Reshaping a minibinder for a Flavobacteriaceae thioredoxin

The target was a thioredoxin from Flavobacteriaceae, with this sequence: MKSILITFIFLLVSICHGQNFNQEIQLENGKQFLLGKINLEGLQSDPYNAWFQSGFESYVVDKGMVSLFEKPLKDHYIKLFLGTWCGDSKREVPRFLKILEAAGFPSENIEIVALDRREGKVKTSPTFEEKGLNILRVPTMLFYKNGKEVNRIVESPIESLEEDILQIVHNRPYTPNYMQ

The starting design was a 69-residue minibinder: VPSSESERRAWAALDRLVERVLDGEDPSEEEVKEIQKGMSDRQKALYRLAKGAFKRGEEEAFRELYAEQ

Modelled complex:
């Protein structure tokens, strides 16, 4: 009796702590979007691959700029918030991820979170990864070093994605969009 | 450290070009392309950063980065 009850409680806790990736919400108009934690596999699946693959393959990475930040970048953790329904995210996210690939950035050092578009839930996640982070626009890329956010890129780059990353990881003056 | 004579010449050319930009000169795109023949993508990126640094008054931050190269 006691052992069965303990096993049941352990299973419930394990279920609650389980990680679900690439959850999809279906809209009545026949469209869908990703919500919550996602990974590259989700972005490469139908129908998201249409814009993701096109943007990823067509972007020409600034290799010279990458060579100037790829080493210090590896000391950072990144949180990327996006909306698979958002034109700015569809433009910038494939480019950003291609730049990280070119920099040899570890895939375990980035968390990617897709946010809701539904009325009353806009830019939220059911698992609350955005809570307390002031995510008002998508995409938003937060850069952490030693467990603290050092800066962020908001919506689009100021100069270029590569130059903005360089300024952030070298701790140069950098003011995100909409922080004025 | 340069690995070849052509790389040493490219770094010397970059040093002079960076000094000109940080002094407020604005060489033409044609002149810059000519000077940059033989430069690596990394060296060309440093030139672009020097231009941005002068425009924003961030020369000291740029010089610190440049000295590490």

The site lay along two helical stretches of the target, one carrying G64, M65, S67 and L68 and the other E163, L166, Q167 and H170. Loops added D62, E159, R172 and P173. The binder faced this surface with its third and fourth helices. Every structure and binding effect described here was computed, and none was measured. Each trial made one replacement in the working design, meaning the best design up to that point.

The first trial was L46->W, in the binder's third helix, where leucine rested against the target's L68. Predicted binding dropped. Tryptophan still met L68, and elsewhere the binder's K55 gained a salt bridge to the target's E159 while its A61 reached P173. The contacts did not explain the loss, though the large ring may have fitted less neatly than leucine.

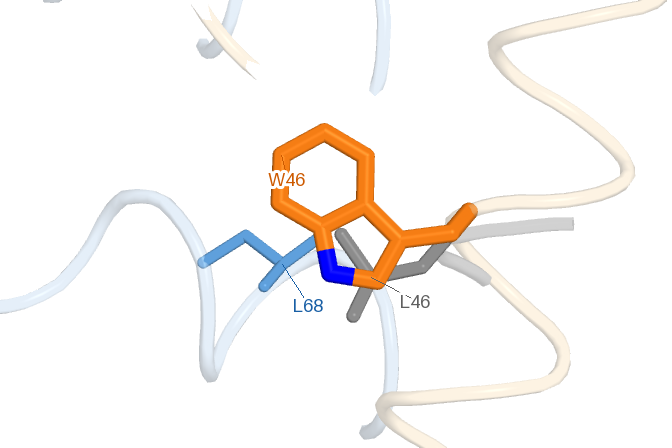
L46->W beside the target's L68, with the old side chain in gray, the new one in orange and target residues in blue. Dashes in these pictures mark polar contacts in a single prediction; a bond that most other predictions lack is treated as absent in the text.

Next came L65->F, in the fourth helix, where the binder's leucine touched the target's H170. With it included, the binder was predicted to outbind the working design, so it was carried forward. Phenylalanine lay against L166 and R172 as well as H170, and its broad face probably covered a patch that leucine had only partly reached. The binder's K55 also paired with E159, and its E58 and A61 settled against P173.

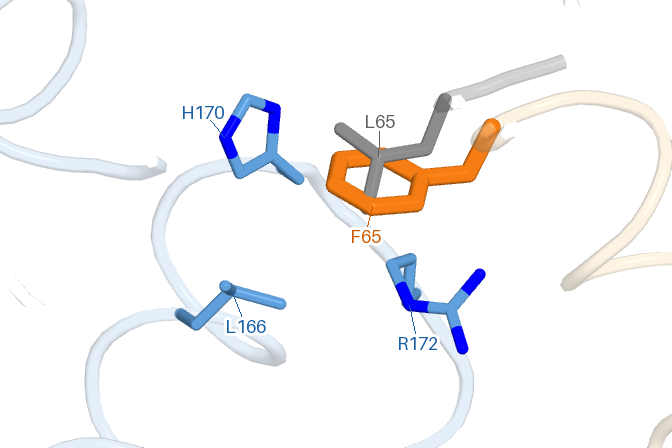
L65->F with the target's L166, H170 and R172.

R56->G removed a third-helix arginine that formed salt bridges with the target's E159 and E163. The model made this binder a far looser partner. Glycine held no lasting contact, and the neighboring K55 lost its bridge to E159. This acidic patch likely needed the positive charge, and glycine may also have loosened the helix.

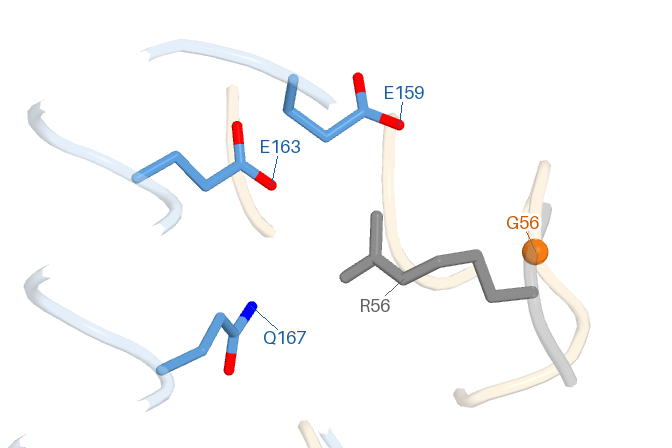
R56->G with the target's E159, E163 and Q167.

L46->Y returned to the binder leucine that leaned on the target's L68. Binding fell, according to the model. Tyrosine kept that contact, and the binder's R42 gained a hydrogen bond to S67. As with tryptophan, no lost contact accounted for the result, but the two trials together suggested that an aliphatic side chain suited L68 better than a bulky aromatic one.

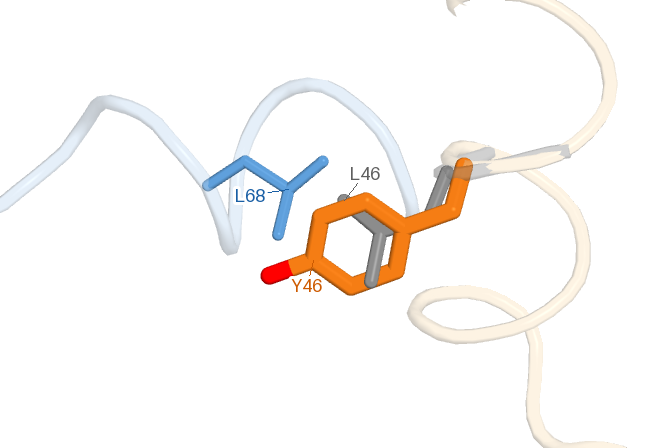
L46->Y beside the target's L68.

L49->Q changed a third-helix leucine that sat among the target's M65, E163 and L166. With glutamine there, the binder was expected to fall far short of the working design. The model could not place it on the target with confidence, so no new contacts could be read. A polar amide was probably a poor match for the greasy side chains of M65 and L166.

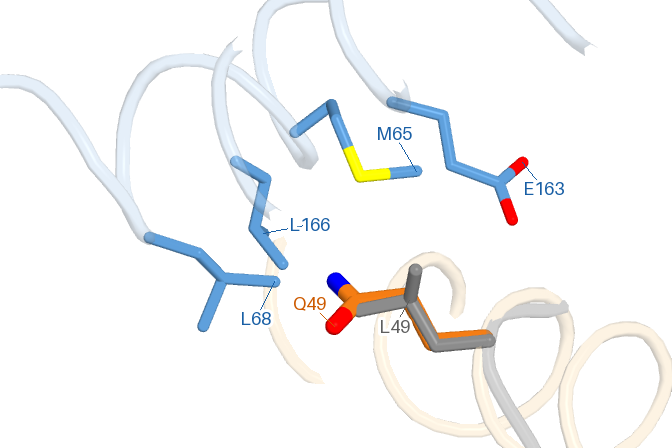
L49->Q, laid onto the earlier design's pose, with the target's M65, L68, E163 and L166.

R48->S replaced the third-helix arginine that made a salt bridge with the target's D62. The target was predicted to find this binder a much weaker partner, and again no reliable pose emerged. Serine is short and uncharged and cannot form such a bridge, which suggested that the pairing with D62 helped hold the binder in place.

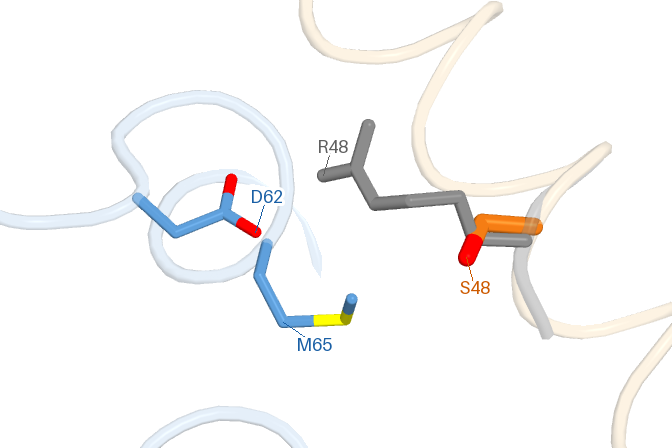
R48->S with the target's D62 and M65.

The next trial was F62->E, in the fourth helix, where the binder's phenylalanine only grazed the target's R172. Predicted binding dropped steeply, and the binder's placement became uncertain. An acid near an arginine might look attractive, and so slight a contact did not explain so large a loss. The ring may have supported the binder's own packing, a job that glutamate would do poorly.

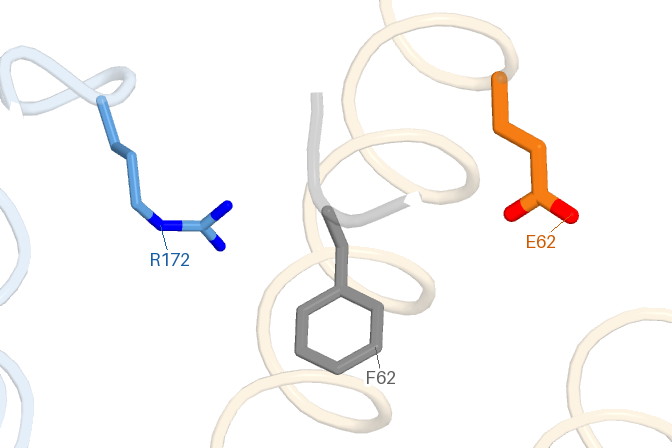
F62->E, laid onto the earlier design's pose, beside the target's R172.

F62->Y added a hydroxyl to that same binder ring at the fringe of the target's R172. This version was predicted to track the working design closely, and it was not adopted. Tyrosine rested more fully against R172, with no clear benefit. Taken with the glutamate result, this suggested that keeping the ring mattered more than extending its contact with the target.

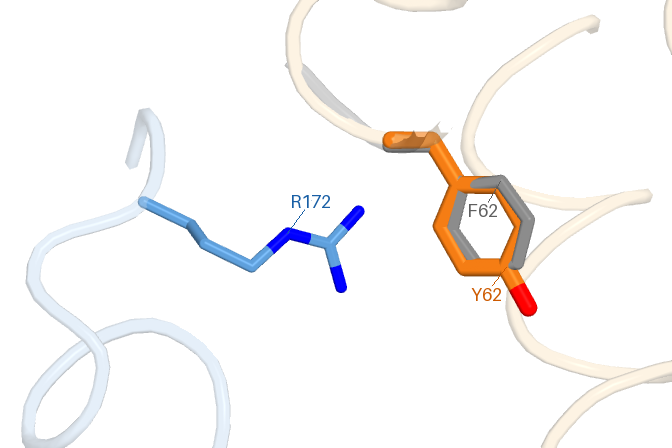
F62->Y beside the target's R172.

A61->D changed a fourth-helix alanine that touched the target's P173 and made a backbone hydrogen bond with R172. The computed result was a tighter partner, and the replacement joined F65 in the working design. Aspartate kept the P173 contact and formed a salt bridge with R172 in place of the backbone bond. Unlike position 62, this position apparently could offer the arginine an acid without giving up a useful side chain.

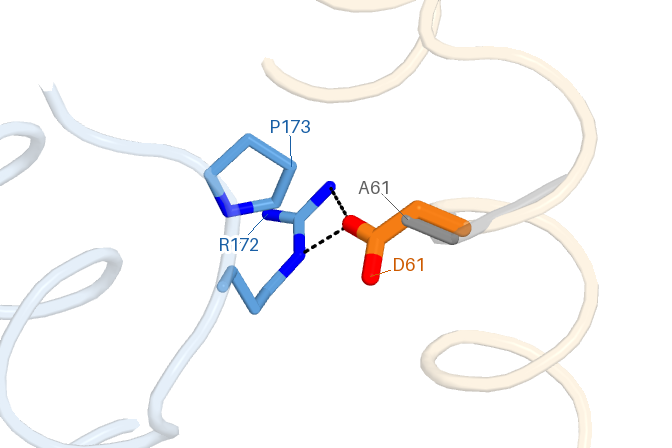
A61->D with the target's R172 and P173.

In E58->M, the residue replaced was a fourth-helix glutamate lying against the target's P173. Modelled binding declined. Methionine touched the same proline, so the contacts offered no explanation. Glutamate may have been more comfortable at a partly exposed edge, or its charge may have suited the nearby R172.

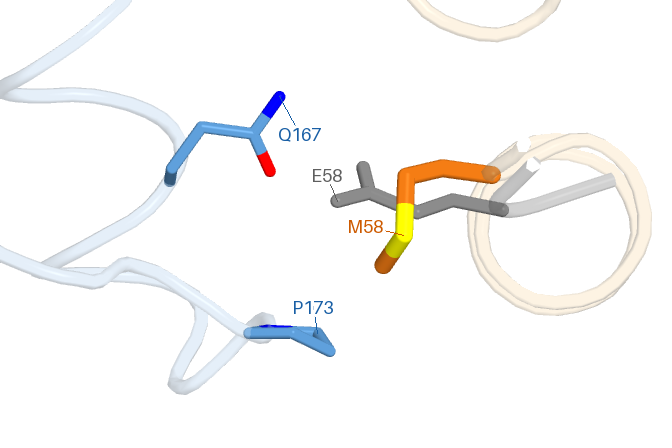
E58->M with the target's Q167 and P173.

L49->M revisited the binder leucine nestled against the target's M65, E163 and L166. With methionine included, the binder was predicted to underperform the working design by a wide margin. It kept M65 and L166 but lost E163, while the binder's D61 gained a backbone hydrogen bond with R172. Since both glutamine and methionine fared badly, the spot seemed to need leucine's branched shape as well as its hydrophobic character.

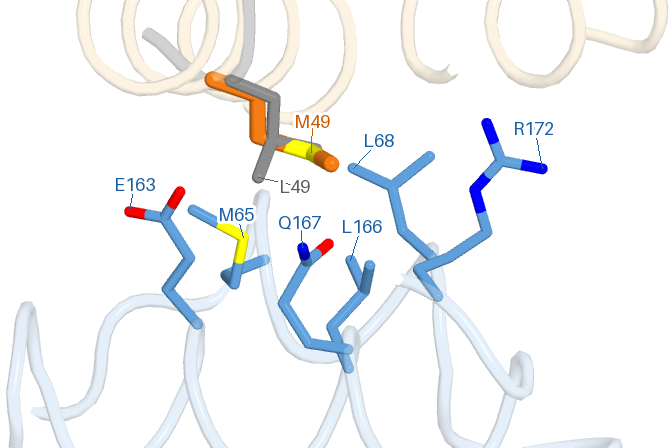
L49->M with the target's M65, L68, E163, L166, Q167 and R172.

A45->P altered a third-helix alanine that sat close against the target's G64 and M65. The target was expected to hold this binder far more loosely. Proline kept those contacts and added L68, but farther along the helix the binder's R56 lost its salt bridge to E163. Proline cannot donate the backbone hydrogen bond that a helix relies on, so it may have distorted the main binding helix.

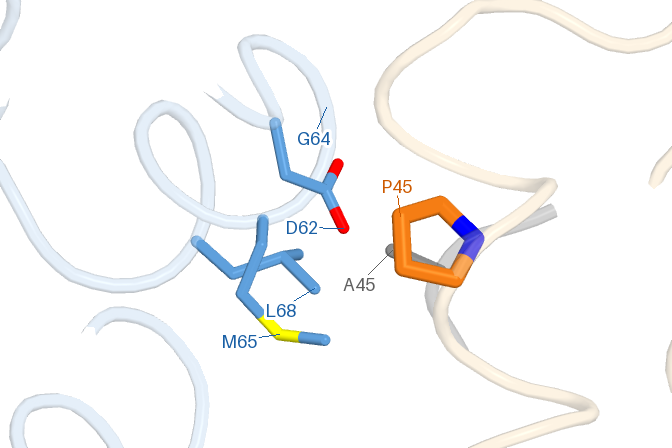
A45->P with the target's D62, G64, M65 and L68.

A45->K put lysine in place of the same binder alanine, opposite the target's G64 and M65. Predicted binding fell sharply, and the model found no dependable arrangement for the pair. Glycine has no side chain, so a helix can approach G64 very closely, and that approach probably left no room for a long, charged residue.

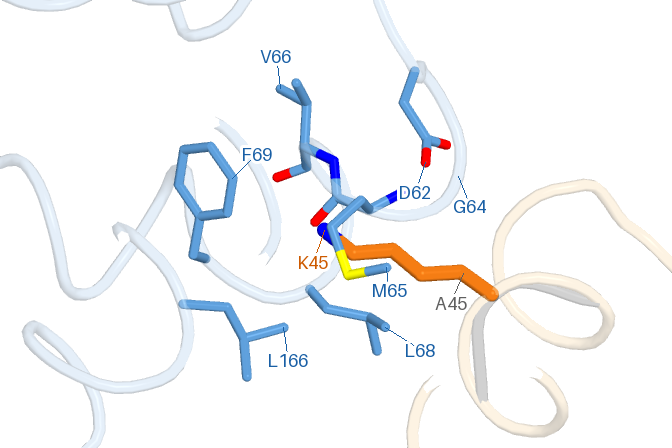
A45->K, laid onto the earlier design's pose, with nearby target residues including D62, G64, M65 and L68.

A45->R tested arginine where the binder's alanine met the target's G64 and M65. With it, the binder was computed to trail the working design badly, and its position on the target was again unresolved. As with lysine, crowding was the likely cause, and any attraction to the nearby D62 apparently did not make up for it.

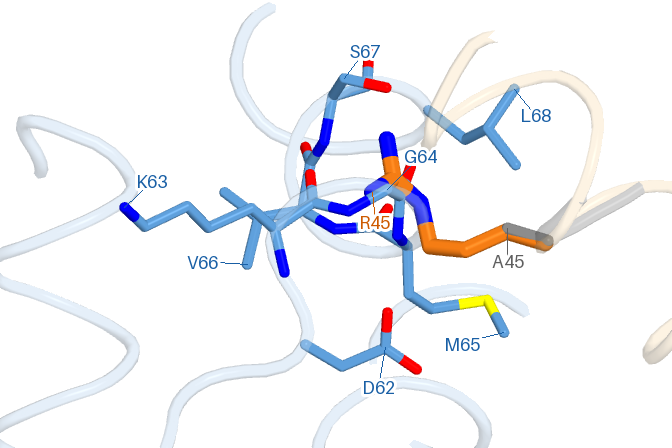
A45->R, laid onto the earlier design's pose, with nearby target residues including D62, G64, M65 and S67.

D41->H changed a third-helix aspartate that just brushed the target's G64. This was predicted to make a much looser partner, with no trustworthy pose. The faint original contact did little to explain that. Histidine may have been too bulky so near G64, or the aspartate may have steadied the start of its own helix, where negative charge is often favorable.

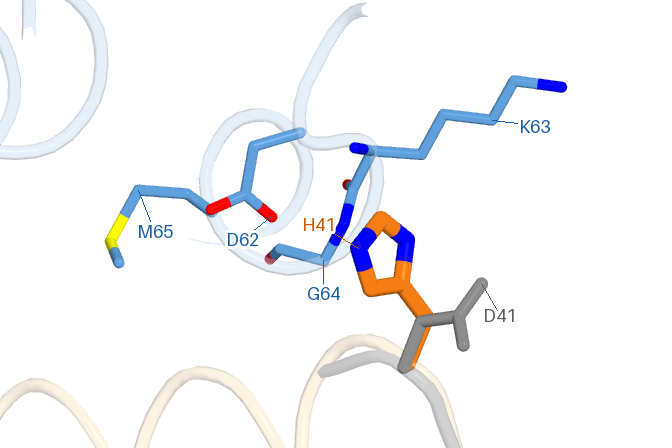
D41->H, laid onto the earlier design's pose, with the target's D62, K63, G64 and M65.

G52->H placed a side chain at a third-helix glycine that had no consistent contact with the target. Binding rose in the model, and H52 joined F65 and D61 in the working design. Histidine lay against the target's E159 and E163 and made a hydrogen bond to E163. It likely filled unused space with a polar ring suited to those acids, and replacing glycine may also have firmed up the helix.

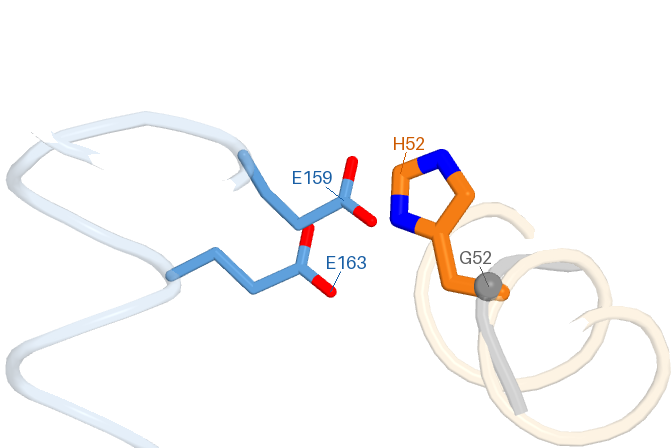
G52->H with the target's E159 and E163.

R56->N went back to the binder arginine that bridged to the target's E159 and E163. With asparagine included, the binder was expected to underperform the working design. The shorter, neutral side chain formed neither bridge and only skimmed E159. The loss was milder than with glycine, although H52 was now present, so the comparison was not exact. Both results pointed to a need for reach and positive charge.

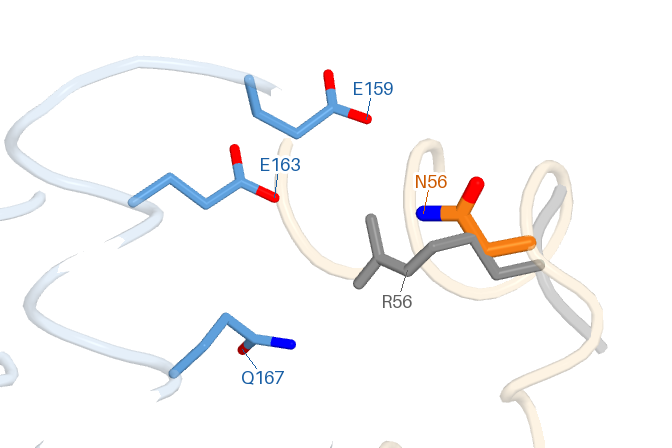
R56->N with the target's E159, E163 and Q167.

A45->G removed the methyl group that the binder's alanine presented to the target's G64 and M65. The model judged this a far weaker partner. Glycine made only glancing contact with M65 and L68, and probably left a gap while making the helix more flexible. With proline, lysine and arginine also faring badly, the position appeared to need a small side chain that both filled the space and favored a helix.

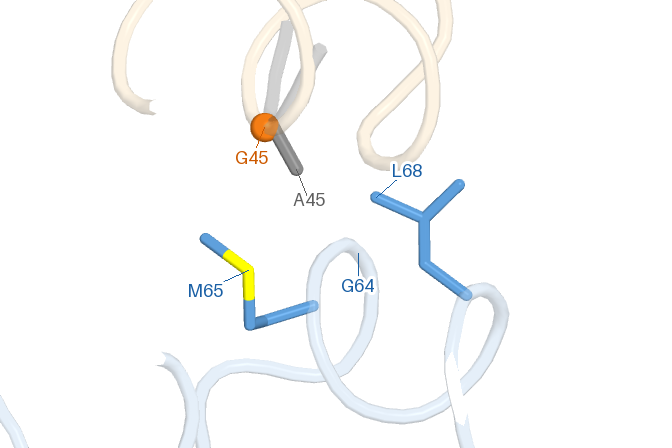
A45->G with the target's G64, M65 and L68.

The best design overall carried G52->H/A61->D/L65->F. It was predicted to bind far better than the starting design, and its interface was modelled with confidence.

Its sequence was: VPSSESERRAWAALDRLVERVLDGEDPSEEEVKEIQKGMSDRQKALYRLAKHAFKRGEEEDFREFYAEQ

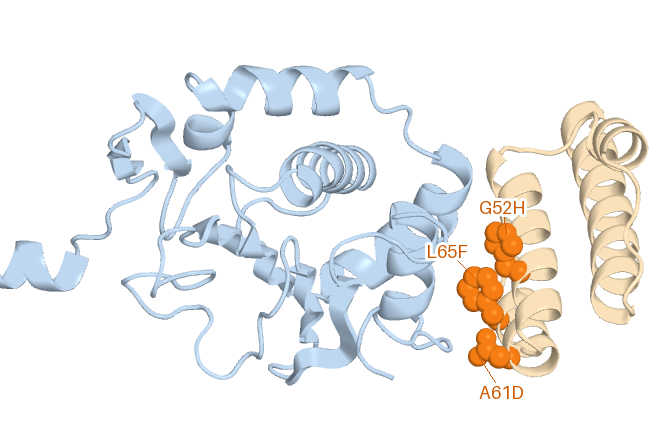
The whole final complex, with the target in pale blue, the binder in pale orange and the side chains that differ from the start as orange spheres.

For this target, the predictions favored a closely fitted hydrophobic center on the binder's third helix. That meant alanine at position 45 against the target's G64 and M65, leucine at 46 against L68, and leucine at 49 against M65, E163 and L166. Around that center, they favored side chains that complemented the target's acids: arginine at 48 for D62, and histidine at 52 with arginine at 56 for E159 and E163. The binder's K55 also bridged to E159, and its R42 met S67 and L68, though neither was tested by replacement.

On the fourth helix, the predictions favored phenylalanine at 65 across the target's L166, H170 and R172, aspartate at 61 to pair with R172, and glutamate at 58 beside P173. They also favored keeping aspartate at 41 and an aromatic ring at 62, even though both residues hardly met the target. The changes they argued against were large aromatics at 46, glutamine or methionine at 49, short neutral residues at 48 or 56, histidine at 41, methionine at 58, glutamate at 62, and glycine, proline or a long basic side chain at 45.